Design review of an antibody Fv against a Hyphomicrobiales monooxygenase

The target is a monooxygenase from Hyphomicrobiales, or possibly one domain of it.

Target sequence: MIAEMVMFQLPAGMSRDDVLAAAYDTVPGWQANGDLLRKHYLLDEDNRTYGFYLWRSREAAERAHGSEFRQRVRERFGCEPSISYYDALLVLDNLNGEVSEDLGGPVSAP

Starting Fv, with heavy (HC) and light (LC) chains each numbered sequentially: VH: EVQLVQSGAEVKKPGESLKISCKASGYDFNDVWIGWVRQMPGKGLEWMGIILPQFDVTRYSPSFQGQVTISADKSISTAYLQWSSLKASDTAMYYCARRLSEESYFKYWGQGTLVTVSS VL: DIQMTQSPSSLSASVGDRVTITCQASQDVVRFLNWYQQKPGKAPKLLIYDASSLQTGVPSRFSGSGSGTDFTLTISSLQPEDIATYYCQQGLLLWLLTFGQGTKVEIK

All structures and binding effects here are computed, not measured.

Variant 1. HC W33T replaces a tryptophan that lies against target Asp25 and hydrogen-bonds to it. After this replacement, the binder likely binds as before, and the starting design remains the baseline. The threonine hardly reaches Asp25, but HC Leu52 now meets that residue, which may offset the loss.

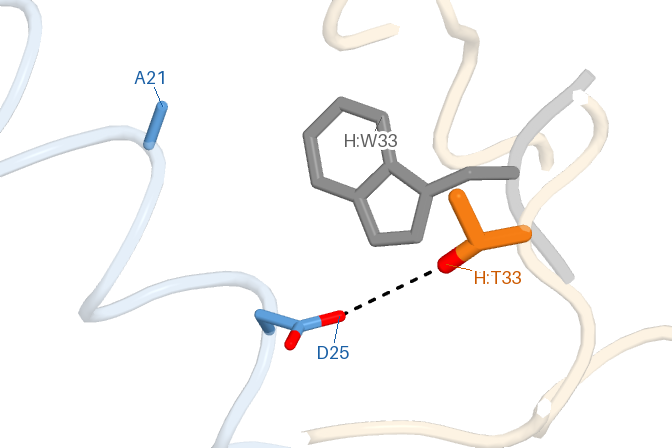
HC W33T near target Ala21 and Asp25, with the old side chain in gray, the new one in orange and target residues in blue. Only one of the repeated predictions is pictured each time, with dashes for its possible hydrogen bonds; the description keeps to bonds found in a majority of the models.

Variant 2. LC L94R changes a leucine that rests on target Arg76. Carrying it, the modelled complex appears as stable as the baseline, so the leucine stays. The arginine forms a salt bridge with target Asp25 but also sits close to the positive charge of Arg76, and the two effects plausibly cancel.

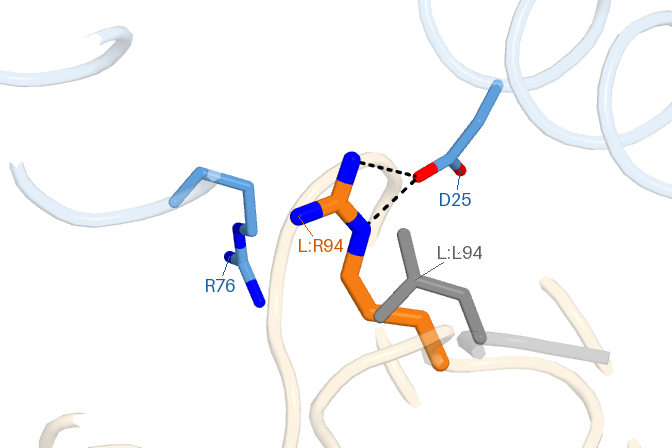
LC L94R with target Asp25 and Arg76.

Variant 3. HC F55Y adds a hydroxyl to a ring that contacts target Tyr24 and Val27. When it is introduced, the complex is predicted to be tighter, and this variant becomes the baseline. The tyrosine keeps only the Tyr24 contact, while HC Ser101 gains target Pro28 and LC Leu93 leaves target Met14. These shifts do not clearly explain the gain.

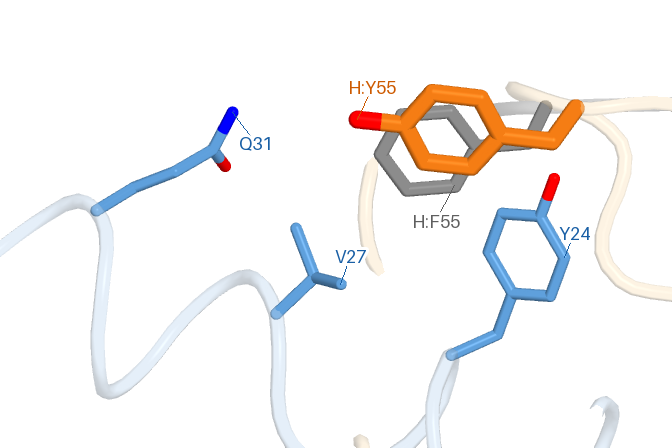
HC F55Y with target Tyr24, Val27 and Gln31.

Variant 4. HC S101T and LC W95Q come together. The serine touches target Asp25 and Pro28; the tryptophan covers target Met14, Asp18 and Ala22 and hydrogen-bonds to Asp18. With both replacements, the predicted interaction is weaker than the baseline's, and neither is kept. The threonine preserves the serine's contacts, whereas the glutamine shifts to target Ala21 and a hydrogen bond with Asp25. HC Glu102 loses its backbone hydrogen bond to target Arg76. Removing the large ring is a plausible cause, though neither change is isolated.

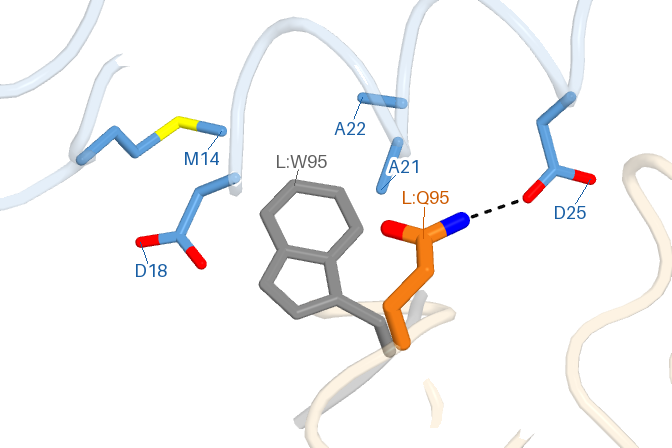
LC W95Q with target Met14, Asp18, Ala21, Ala22 and Asp25.

Variant 5. LC W95F puts a smaller aromatic in place of the same tryptophan over target Met14, Asp18 and Ala22. Taken on its own, it appears neutral for predicted binding and is not adopted. The phenylalanine lies against target Asp18, Ala21 and Ala22, and LC Leu93 regains Met14. The hydrogen bond to Asp18 therefore seems dispensable when a ring still covers this patch.

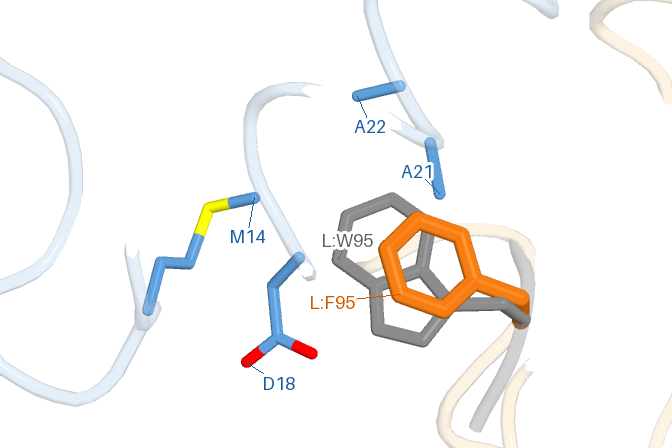
LC W95F with target Met14, Asp18, Ala21 and Ala22.

Variant 6. HC E102K reverses the charge of a glutamate that contacts target Asp25 and Thr26 and makes backbone hydrogen bonds to target Asp25 and Arg76. The binder is then expected to bind more loosely, so the glutamate stays. The lysine only grazes Asp25, and HC Ser101 loses target Pro28. A positive charge near target Arg72 and Arg76 may push this loop out of position.

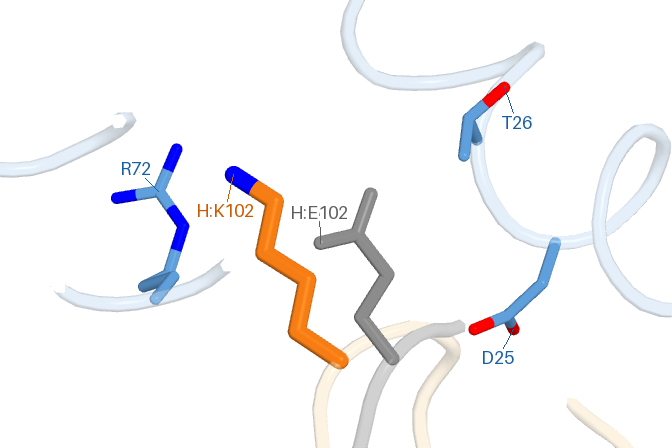
HC E102K with target Asp25, Thr26 and Arg72.

Variant 7. HC S104E replaces a serine that scarcely reaches target Arg76. Carrying it, the complex appears as stable as the baseline in the model, and it is not retained. The glutamate settles against Arg76 in a salt bridge, but HC Glu102 loses its backbone hydrogen bond to that arginine, suggesting an even trade.

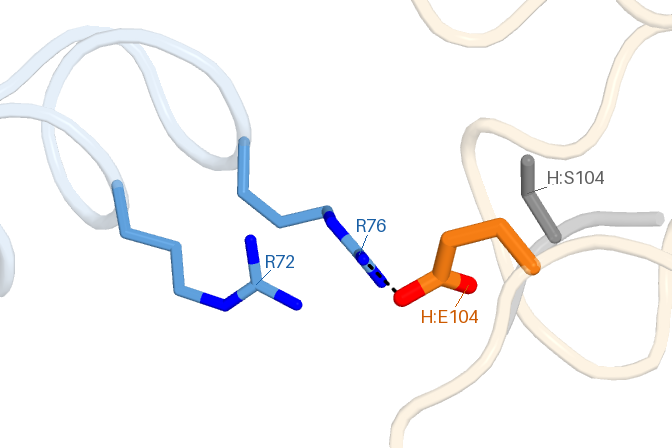
HC S104E with target Arg72 and Arg76.

Variant 8. LC F32Q replaces a ring lying against target Glu75 and Arg76. When it is introduced, the computed complex is weaker, and the baseline stands. The glutamine touches Arg76 and hydrogen-bonds to it and to the Glu75 backbone. Nearby LC residues gain contacts, while HC Glu102 loses its backbone bond to Arg76. The new hydrogen bonds compete with water and probably cannot repay the lost aromatic packing.

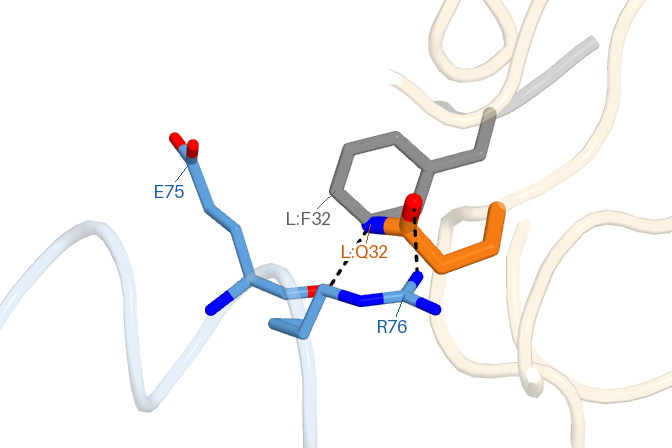
LC F32Q with target Glu75 and Arg76.

Variant 9. LC F32I and LC W95F change the ring on target Glu75 and Arg76 and the ring on target Met14, Asp18 and Ala22. Carrying both, the binder forms a weaker predicted interaction than the baseline, and the pair is dropped. The isoleucine keeps only Arg76, and the new phenylalanine touches target Ala21 and Ala22. Since W95F alone is neutral, F32I is the likelier cause, perhaps because a branched side chain cannot span both neighbors.

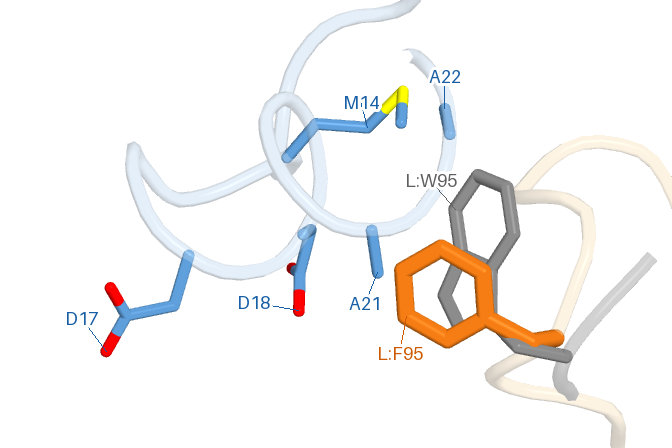
LC W95F with target Met14, Asp17, Asp18, Ala21 and Ala22.

Variant 10. LC L94F enlarges a leucine that contacts target Asp25 and Arg76 in the current baseline. By itself, it is predicted to favor binding, and it joins HC F55Y in the baseline. The ring lies across target Ala21, Ala22 and Asp25, and HC Trp33 also reaches Ala21. The small alanines probably leave room for a broad hydrophobic group against the helix, outweighing the contacts that HC Glu102 gives up.

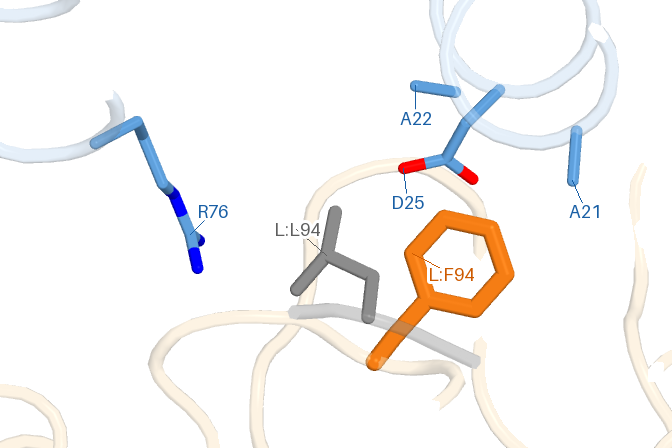
LC L94F with target Ala21, Ala22, Asp25 and Arg76.

Variant 11. LC W95V puts a small branched residue where tryptophan covers target Met14, Asp18 and Ala22. After this replacement, the binder is predicted to bind more loosely, and the tryptophan stays. The valine reaches only target Ala21, which LC Phe94 no longer touches. New HC hydrogen bonds to target Gln31 and the Asp25 backbone apparently cannot make up for the uncovered patch.

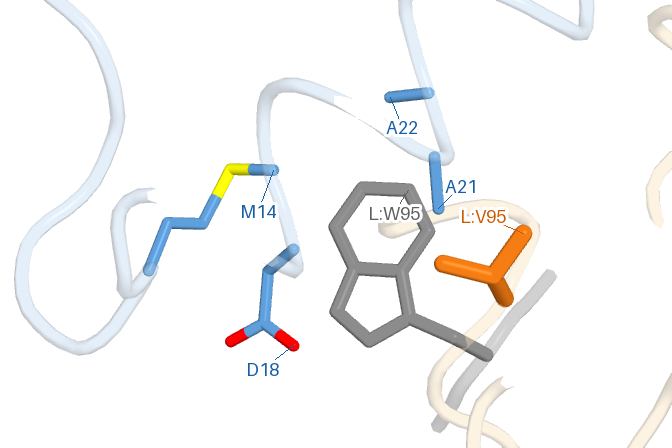
LC W95V with target Met14, Asp18, Ala21 and Ala22.

Variant 12. HC D28N and HC L52D change an aspartate with no lasting target contact and a leucine resting on target Tyr24. Carrying both, the modelled complex appears far less stable than the baseline, and both are discarded. The binder cannot be placed reliably, so its new contacts are unknown. A carboxylate beside target Tyr24 and Asp25 could be costly, but the two replacements are not tested separately.

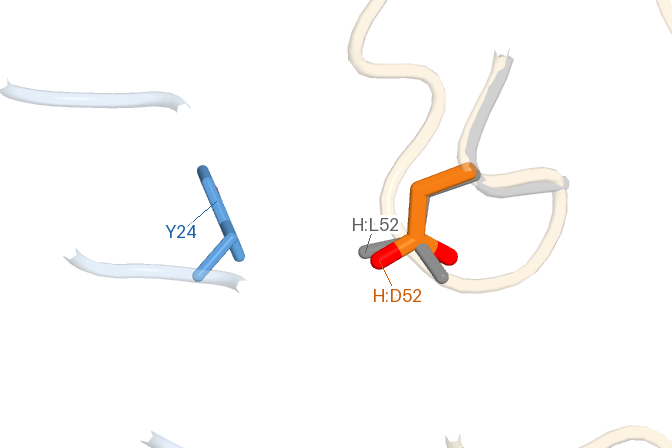
HC L52D near target Tyr24, with the variant laid onto the earlier design's pose.

Variant 13. LC V30A and LC F32Y change a valine touching target Glu75 and the ring against target Glu75 and Arg76. When they are introduced, the predicted complex is tighter, and both enter the baseline. The alanine still touches Glu75, and the tyrosine keeps the ring's contacts while adding a hydrogen bond to Glu75. LC Leu92 now leans on Arg76, though it and LC Gly91 lose their backbone bonds to it. Adding a polar bond without giving up the ring may explain the gain, but the credit belongs to the pair.

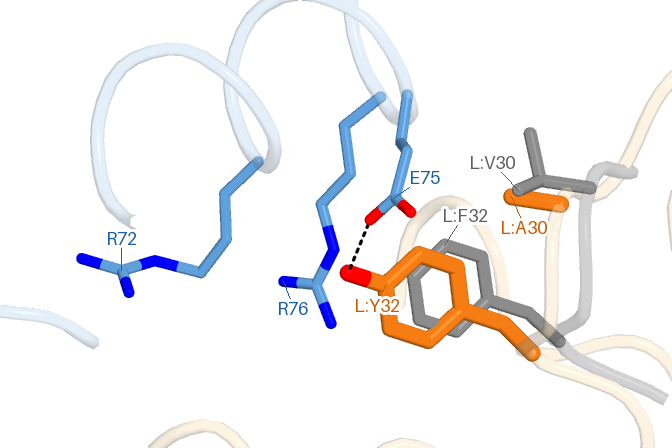
LC F32Y and LC V30A with target Arg72, Glu75 and Arg76.

Variant 14. LC L93F and LC W95F replace a leucine that just brushes target Arg76 and Phe77 and the tryptophan over target Met14, Asp18 and Ala22. With both, the computed interaction matches that of the baseline, and neither is carried forward. LC Phe93 makes fuller contact with Arg76 and Phe77, while LC Phe95 loses Ala22 and the Asp18 hydrogen bond. The effects may each be small, or may offset each other.

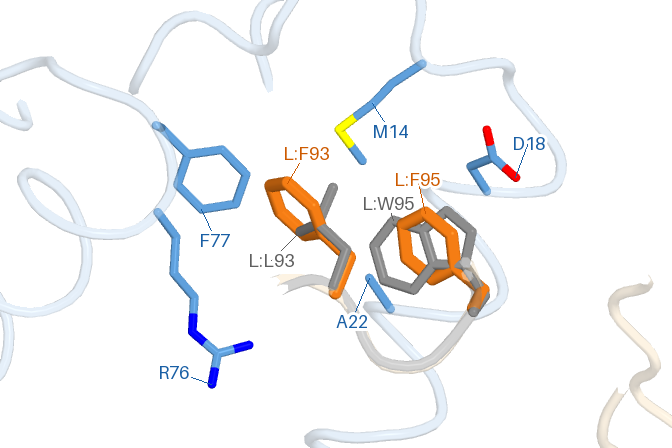
LC W95F and LC L93F with target Met14, Asp18, Ala22, Arg76 and Phe77.

Variant 15. HC Y55L replaces the tyrosine resting on target Tyr24. Taken on its own, it appears to disfavor binding in the model, so the tyrosine stays. The leucine touches target Tyr24 and Val27, but HC Leu52 loses Tyr24, and HC Trp33 and HC Val57 lose target Ala21. This loosening of the neighbors may outweigh the hydrogen bonds gained elsewhere.

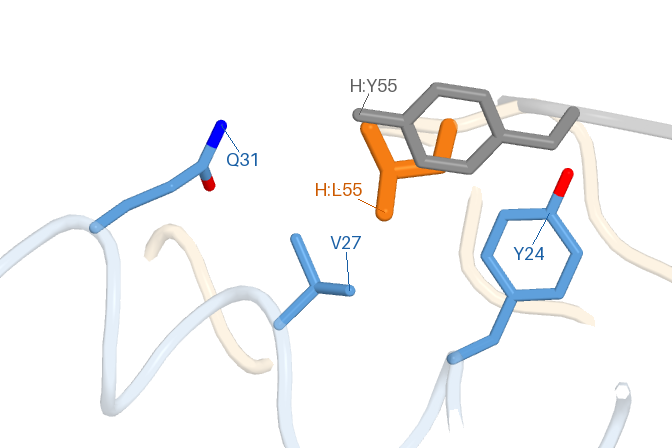
HC Y55L with target Tyr24, Val27 and Gln31.

Variant 16. LC W95F is now made alone on the current baseline, where the tryptophan still covers target Met14, Asp18 and Ala22. The binder is expected to bind as before, and the baseline is unchanged. The phenylalanine contacts Met14 and Asp18 without a hydrogen bond, and LC Leu93 joins it on Met14. An aromatic ring again seems sufficient, which also suggests that LC L93F adds little in variant 14.

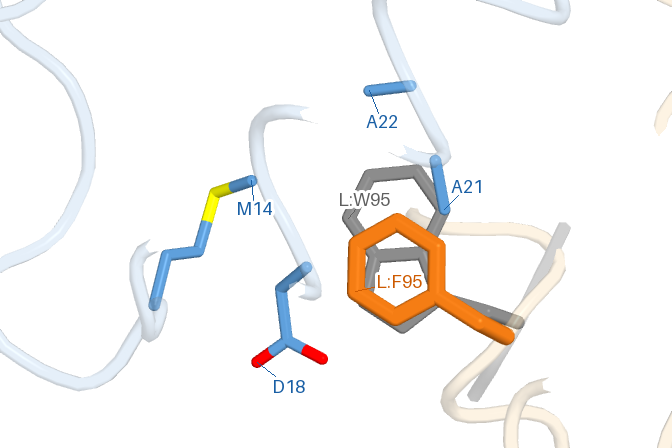
LC W95F with target Met14, Asp18, Ala21 and Ala22.

Variant 17. HC L52G removes a side chain that lies against target Tyr24. Carrying it, the predicted complex appears as stable as the baseline, and the leucine is retained. The glycine makes no persistent contact, but HC Trp33 takes up Tyr24 and HC Tyr55 reaches target Val27, which probably compensates. Loss of the leucine alone is thus unlikely to explain variant 12.

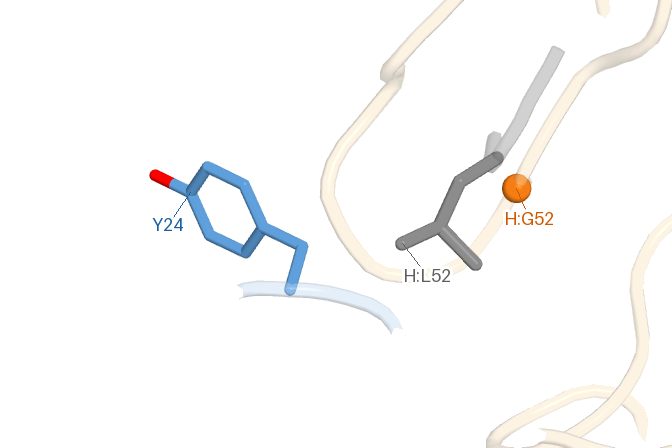
HC L52G with target Tyr24.

The best design overall is variant 13, which carries HC F55Y with LC V30A, F32Y and L94F. It is predicted to bind far better than the starting Fv, and its interface is modelled with confidence.

Final sequence: VH: EVQLVQSGAEVKKPGESLKISCKASGYDFNDVWIGWVRQMPGKGLEWMGIILPQYDVTRYSPSFQGQVTISADKSISTAYLQWSSLKASDTAMYYCARRLSEESYFKYWGQGTLVTVSS VL: DIQMTQSPSSLSASVGDRVTITCQASQDVARYLNWYQQKPGKAPKLLIYDASSLQTGVPSRFSGSGSGTDFTLTISSLQPEDIATYYCQQGLLFWLLTFGQGTKVEIK

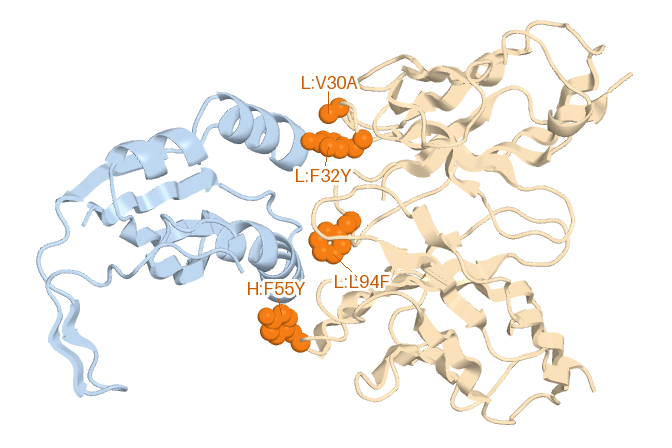
The whole final complex, with the target in pale blue, the binder in pale orange and side chains that differ from the start as orange spheres.

The predictions favor aromatic coverage of two helical stretches of the target, Asp17 to Pro28 and the region around Glu75 and Arg76. On the first, they favor phenylalanine at LC 94 over target Ala21 and Ala22, and tryptophan or phenylalanine at LC 95 toward target Met14 and Asp18. At HC 55, against target Tyr24, tyrosine outperforms both phenylalanine and leucine. On the second stretch they favor a ring at LC 32, best as tyrosine paired with alanine at LC 30.

Charged residues surround these rings. HC Arg59, HC Arg99 and LC Arg31 form salt bridges with target Asp18, Asp25 and Glu75, respectively, although no variant tests them, and glutamate is preferred to lysine at HC 102. There is more latitude at HC 33, which tolerates threonine, and HC 52, which tolerates glycine.

The predictions argue against non-aromatic residues at LC 32 and LC 95, a positive charge at HC 102 and, less certainly, an acid at HC 52. Added salt bridges from LC 94 or HC 104 bring no predicted gain, and new hydrogen bonds look useful only when the aromatic packing is preserved.